# Side-chain changes in a minibinder for a 2'-5' RNA ligase family protein

The target was a 2'-5' RNA ligase family protein from Micromonosporaceae.

Target sequence: MVAAPARRVVVIFPNAANTGAVEGFRARWDPLAAQVRAHITLVFPFETDAAAADELRRSIAGVAARQAPFAIELVEPTIWEREYLFLLARQGGAEIGRLHHALYDALPEALKEGGFVPHMTIGRRQVPQEIEAAYHGARGLNLEVCGFARELTVYRIDPDGSRRAEVVVPLGKDPTGG

Starting binder: SKLSKEELYEVASKRIEELIDKYIKYTKAKRSGKKLKGVKPFTQKDLKELMDAFRALRDAGFTEFDKDEEWFADYFR

Folding the sequences together gives this model.
Amino acid sequence: MVAAPARRVVVIFPNAANTGAVEGFRARWDPLAAQVRAHITLVFPFETDAAAADELRRSIAGVAARQAPFAIELVEPTIWEREYLFLLARQGGAEIGRLHHALYDALPEALKEGGFVPHMTIGRRQVPQEIEAAYHGARGLNLEVCGFARELTVYRIDPDGSRRAEVVVPLGKDPTGG
Amino acid sequence: SKLSKEELYEVASKRIEELIDKYIKYTKAKRSGKKLKGVKPFTQKDLKELMDAFRALRDAGFTEFDKDEEWFADYFR
């Protein structure tokens, strides 16, 4: 057994000016909001050696270098797996999907995920009436996130559940320069 | 006919323990870089079955696996 394994996640924290409404919504509807700000998950949690940060940087650097920064629009509230509320991508979904697949190819220790949809989680409730209320609330507020992906972030989930960013890798340049 | 609350607990808790053990063995093997000989893969079907079992126990009022459920819930975020 690897002593004190660390779970890590690869995400995008969008560069967006208008996240206050989404963060306020998440504070009410998503218990995870206390631990990490709004993000787009690219690689779901996977177990790593505690000292793996440099290796992970190297593993994701090539993937990041091949993707230019891109625009993101997350606008469509959707209930996922009965208990989660997502905002789905209207713009940037293809780029998010390509990053997701390329990162899983580059990280053999990650658990293969099926049925990926580009998204930001904005709520989780285990009582069906509550997740439905959150869904209608998000629609009534016209929640959206509009911004840019400019970097990939690896954050660590410690055994006590706290989250902290460890690795930040910038996305590459536009291949045409312009 | 229907399982009693106690029978549900016995069936679901046993299945949860089996699936968590499968998960631990599989992820440890992958992380170590060893070949996966003799190690059954933990699949998306397994994950969905595990989450359904957690939910069944939670719905029946059992709290024993609440921390495990929260740990695995991140695979859907």

All structures and binding outcomes below were computed, not measured.

Design 1. W71Y changed a residue in binder helix 3 that lay against target R7 and hydrogen-bonded to it through the backbone. The change was expected to enhance affinity, and the design became the incumbent. Tyrosine kept both interactions and added a hydrogen bond to target E47, suggesting that its hydroxyl reached a partner that tryptophan had missed.

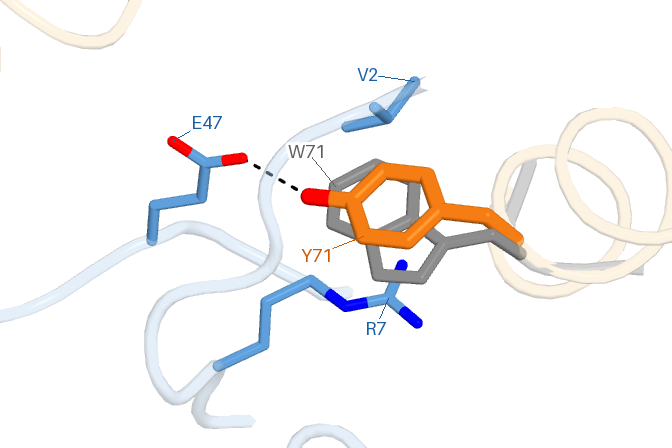
W71Y near target V2, R7 and E47, with the old side chain gray, the new one orange and target residues blue. Throughout, dashed lines are the polar contacts of just the one model drawn; the discussion ignores those that don't recur across predictions.

Design 2. Y75R replaced a helix 3 tyrosine that rested on target P45 and L111 and hydrogen-bonded to the P45 backbone. It was predicted to be strongly deleterious. Arginine retained the hydrogen bond and paired with target E113, but the packing disappeared, as did polar links from binder Y23 and R31 to target E47. A salt bridge was apparently poor compensation for a ring on this nonpolar patch.

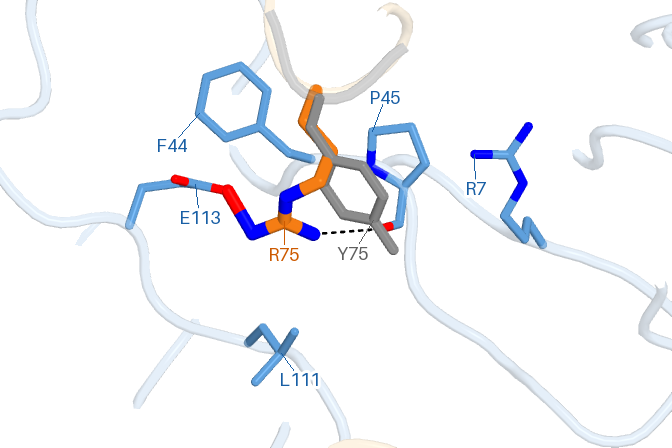
Y75R with target R7, F44, P45, L111 and E113.

Design 3. In helix 3, D68F replaced an aspartate that only grazed target M1. The predicted effect was neutral, and the incumbent stood. Phenylalanine found no lasting partner, and binder R31 lost its salt bridge to target E47. The target's N-terminus seemed to offer the ring little to settle against.

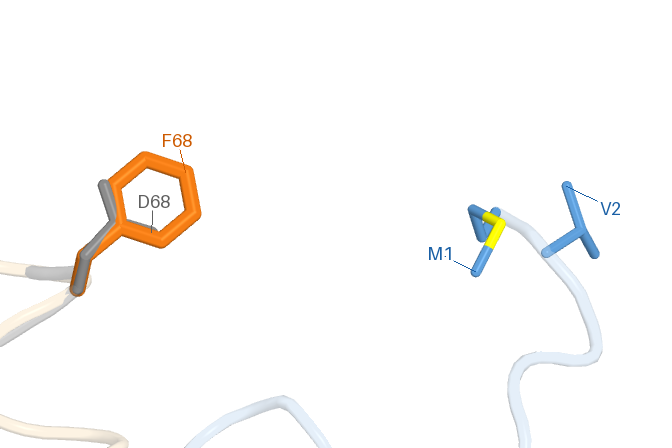
D68F beside target M1 and V2.

Design 4. A73F enlarged a helix 3 alanine whose backbone hydrogen-bonded to target Y84. A large reduction in affinity was expected. The binder could no longer be placed reliably, possibly because a ring did not fit where the helix ran so close to the target.

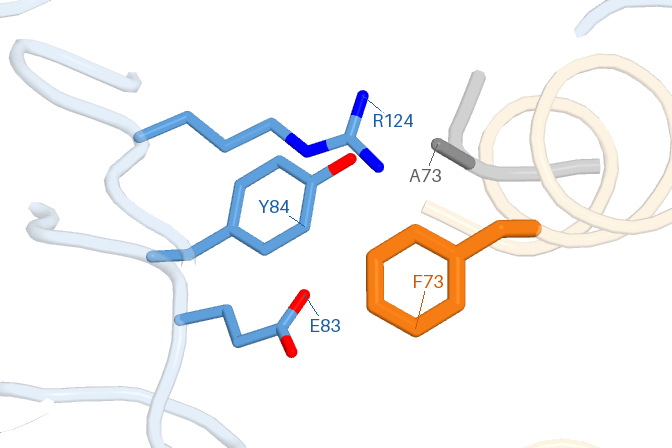
A73F with target E83, Y84 and R124.

Design 5. R77V altered the binder's last residue, which packed against target L32, Y84 and R124, its charge close to that of R124. Its backbone hydrogen-bonded to target T41, H119 and T121. The change was predicted to be highly damaging. No dependable binding arrangement emerged, and valine may have been too short to fill the site.

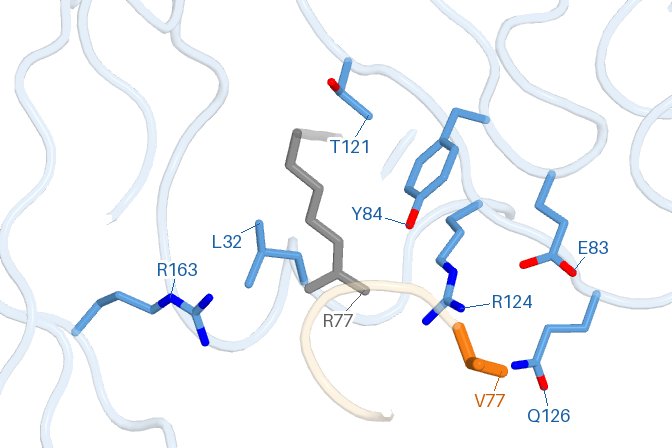
R77V laid onto the earlier design's pose, with target L32, Y84, T121 and R124.

Design 6. R31E reversed the charge of a helix 1 arginine that lay on target E47 and T48 and formed salt bridges with E47 and D49. This was expected to reduce affinity. Glutamate merely brushed target P5 and D49, probably repelled by the acidic loop. Binder Y26 and K30 lost contacts with target P108, A110 and L111, while new packing appeared on target V2, A4 and R7, suggesting that the binder had shifted.

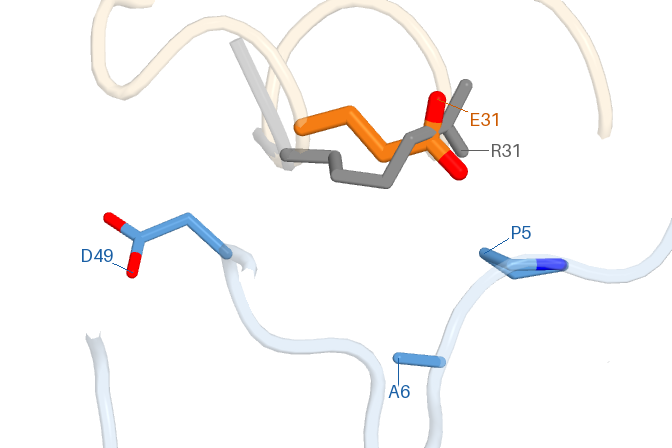
R31E near target P5, A6 and D49, with the old binder laid onto the new pose.

Design 7. F76Y added a hydroxyl to a helix 3 ring that sat against target E81 and Y84. The prediction was deleterious. Tyrosine kept that packing, reached target W80 and gained a backbone hydrogen bond to target T121. However, binder D52 and R58 now lay near like charges on target E81 and R82, respectively, which may have outweighed the gains.

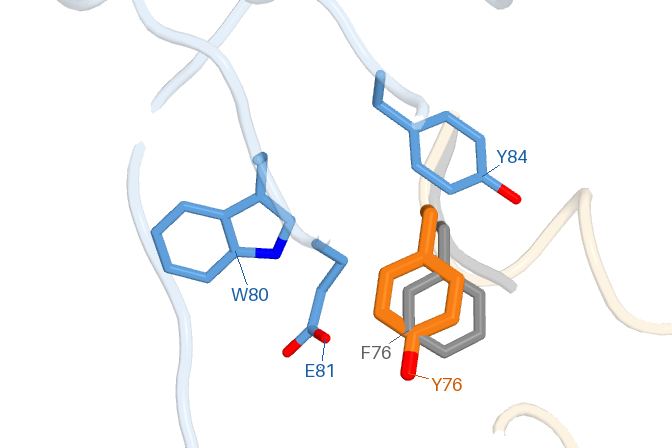
F76Y with target W80, E81 and Y84.

Design 8. R31K kept the positive charge on the arginine that bridged target E47 and D49 and touched T48. Affinity was expected to fall. Lysine packed only on E47 and formed neither salt bridge. Charge alone thus seemed insufficient, with arginine's reach and broad guanidinium group better suited to this loop.

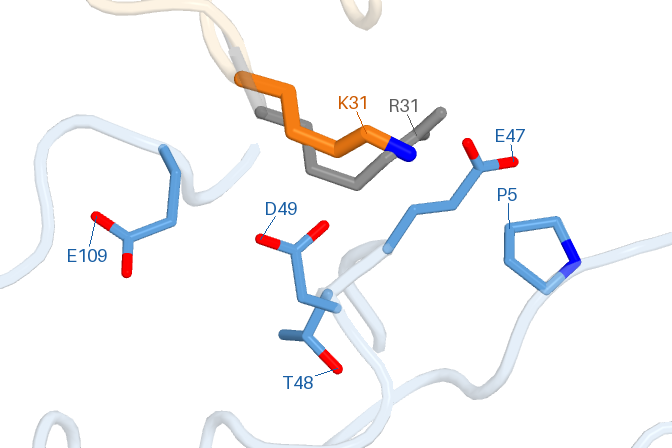
R31K with target P5, E47, T48, D49 and E109.

Design 9. Y71E put an acid in place of the tyrosine that packed on target R7 and hydrogen-bonded to R7 and E47. It was predicted to be severely damaging. Glutamate made only glancing contact with R7, and the salt bridge from binder R31 to target E47 was lost. Removing the ring and placing a negative charge near E47 probably both contributed.

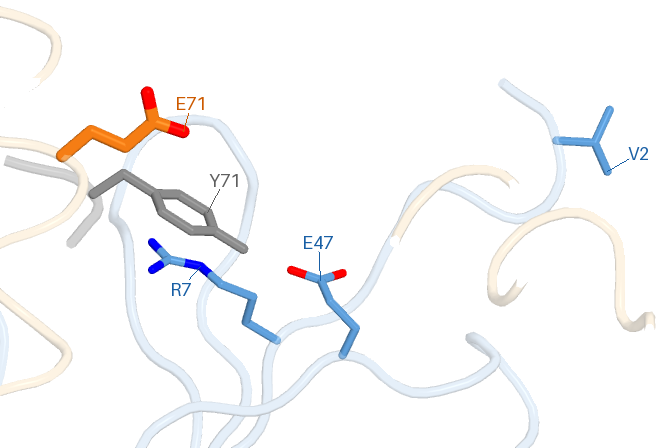
Y71E with target V2, R7 and E47.

Design 10. E70Q neutralized a helix 3 glutamate that formed a salt bridge with target R124. The change was expected to reduce affinity sharply. The complex had no well-defined arrangement afterwards. Because glutamine is nearly the same size, the missing charge was the likeliest cause.

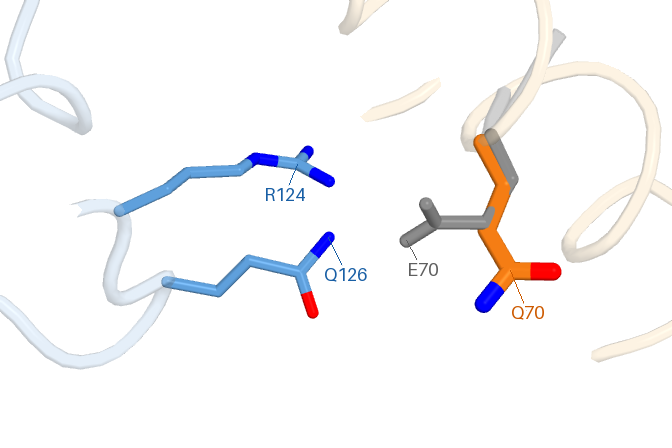
E70Q laid onto the earlier design's pose, with target R124 and Q126.

Design 11. D68N converted the aspartate at the fringe of target M1 to its amide. This was predicted to be deleterious. Asparagine held no persistent contact, and binder R31 again lost its bridge to target E47. The neutral D68F had shown the same pattern, so the contacts did not explain the decline.

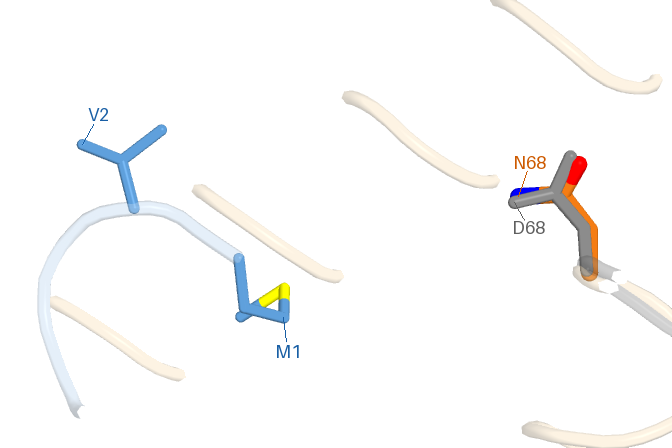
D68N beside target M1 and V2.

Design 12. K30L replaced a helix 1 lysine that leaned on target E109 and hydrogen-bonded to the backbone of P108 and A110. The change was predicted to be beneficial and was carried forward with W71Y in the new incumbent. Leucine kept only the E109 packing. The lost hydrogen bonds may have been worth little against competing water, and leucine may have steadied the helix.

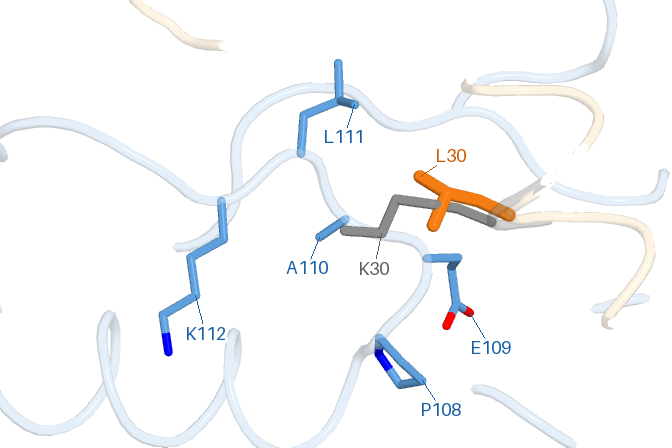
K30L against target residues P108 to K112.

Design 13. E69D shortened a helix 3 glutamate that hydrogen-bonded to target Q126 and sat near the like charge of target E83. Reduced affinity was expected. Aspartate paired with target R124 instead. Despite some gains elsewhere, binder A73 lost its bond to target Y84, and binder R77 its links to target D30 and H119. The shorter acid may have pulled the binder's C-terminal end out of position.

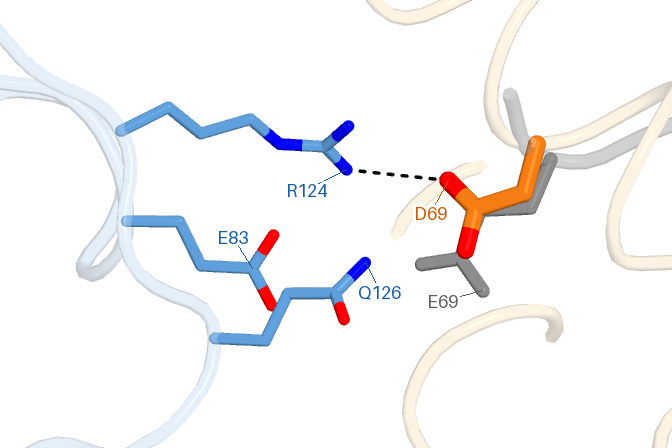
E69D with target E83, R124 and Q126.

Design 14. Y75A removed the ring that covered target P45 and L111. The predicted effect was strongly damaging. Alanine scarcely reached target F44 and P45, and binder F76 lost its packing on target E81, although binder F42 came to rest on L111. Together with Y75R, this pointed to a need for a broad aromatic surface.

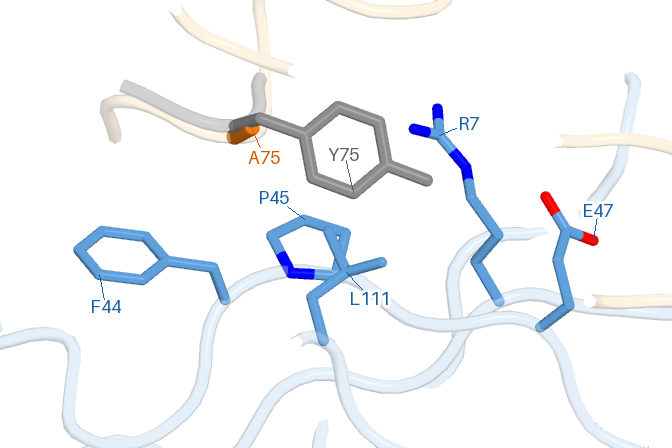
Y75A with target R7, F44, P45, E47 and L111.

Design 15. Y71E was tested again, now alongside L30, where the tyrosine packed on target A4 and R7 and hydrogen-bonded to R7 and E47. It was expected to reduce affinity greatly. This time no reliable complex was obtained, consistent with the earlier inference that an acid could not stand in for the ring near E47.

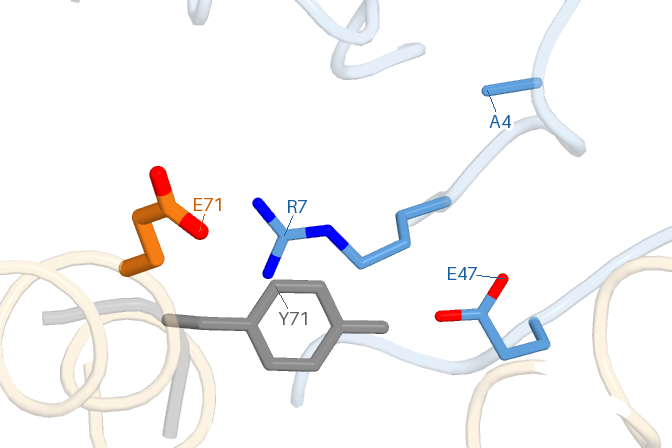
Y71E with target A4, R7 and E47.

Design 16. Y71H placed a smaller ring at the same site among target A4, R7 and E47. It was predicted to be markedly deleterious. Histidine packed on target V2 and R7 and kept the backbone bond to R7, but made no bond to E47. Binder R77 also lost its bond to target H119. Since tryptophan had lacked the E47 bond too, ring size probably mattered as well.

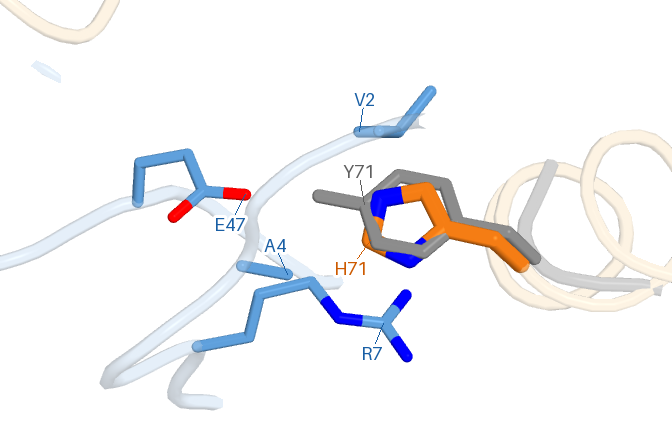
Y71H with target V2, A4, R7 and E47.

Design 17. R77Y replaced the terminal arginine, which now formed a salt bridge with target D30, packed on L32, Y84 and R124, and bonded through its backbone to T41, H119 and T121. The change was predicted to be advantageous and joined the incumbent. Tyrosine preserved the packing and backbone bonds, hydrogen-bonded to D30, and added packing on D30 and T121. It apparently filled the site as valine could not, while removing arginine's repulsion from target R124.

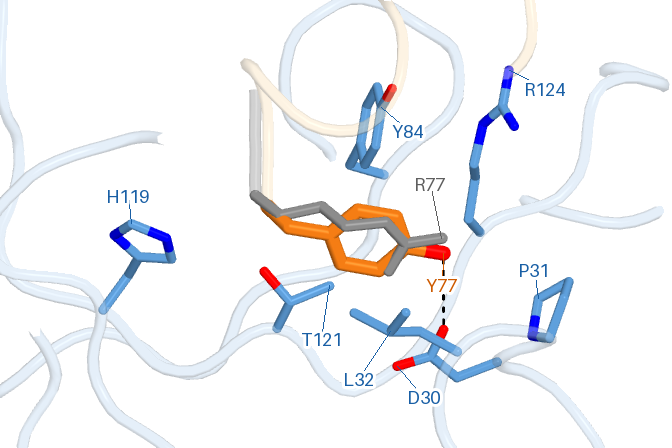
R77Y with target D30, P31, L32, Y84, H119, T121 and R124.

Design 18. D21A in helix 1, Q44W in helix 2, and the loop changes P41E and E64D were made together. Of the old residues, only Q44 had a stable contact, with target E113. The set was expected to enhance affinity, and all four changes were kept. W44 spread across target E113 and G114, binder E41 brushed target K112, and A21 and D64 had no lasting contacts. The broader tryptophan surface was a plausible contributor, but no change was tested alone.

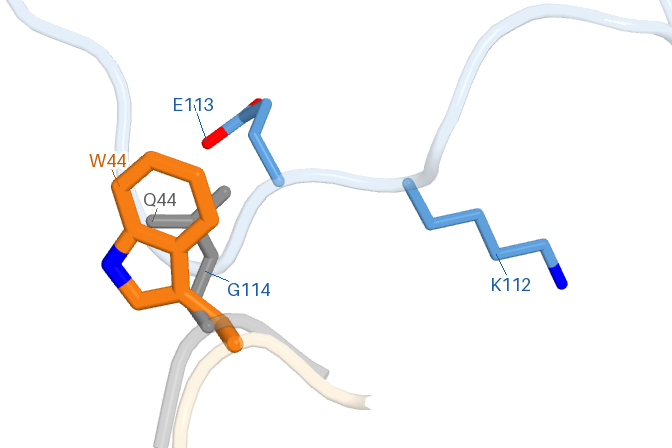
Q44W with target K112, E113 and G114.

Design 18 was the best overall, carrying D21A, K30L, P41E, Q44W, E64D, W71Y and R77Y. Its interface was modelled with confidence, and its predicted binding was far better than that of the starting binder.

Final binder: SKLSKEELYEVASKRIEELIAKYIKYTKALRSGKKLKGVKEFTWKDLKELMDAFRALRDAGFTDFDKDEEYFADYFY

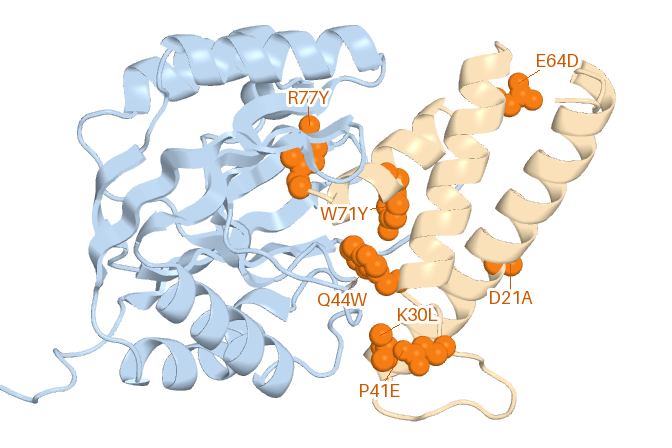
The final complex, with the target pale blue, the binder pale orange and side chains that differ from the start as orange spheres.

The predictions favored an interface carried by binder helix 3 and the C-terminus, largely through aromatic side chains. They preferred tyrosine at 71 to span target R7 and E47, tyrosine at 75 to cover target P45 and L111, and phenylalanine at 76 against target E81 and Y84. Position 77 suited a large, uncharged tyrosine that reached target D30, with its backbone bonded to target T41, H119 and T121.

Around this core, the predictions favored a small residue at 73, glutamates at 69 and 70, arginine at 31 by the target's acidic loop, and leucine at 30 against target E109. Tryptophan at 44 had support only as part of a group. Binder K48, R55, R58 and D74 formed salt bridges with target E81, E83, R7 and R163 but were never varied.

The changes to avoid were bulk at 73, smaller or nonaromatic residues at 71 and 75, a short side chain at 77, an acid at 31, and loss of charge at 70. Even conservative changes such as R31K, D68N, E69D and F76Y were expected to reduce affinity.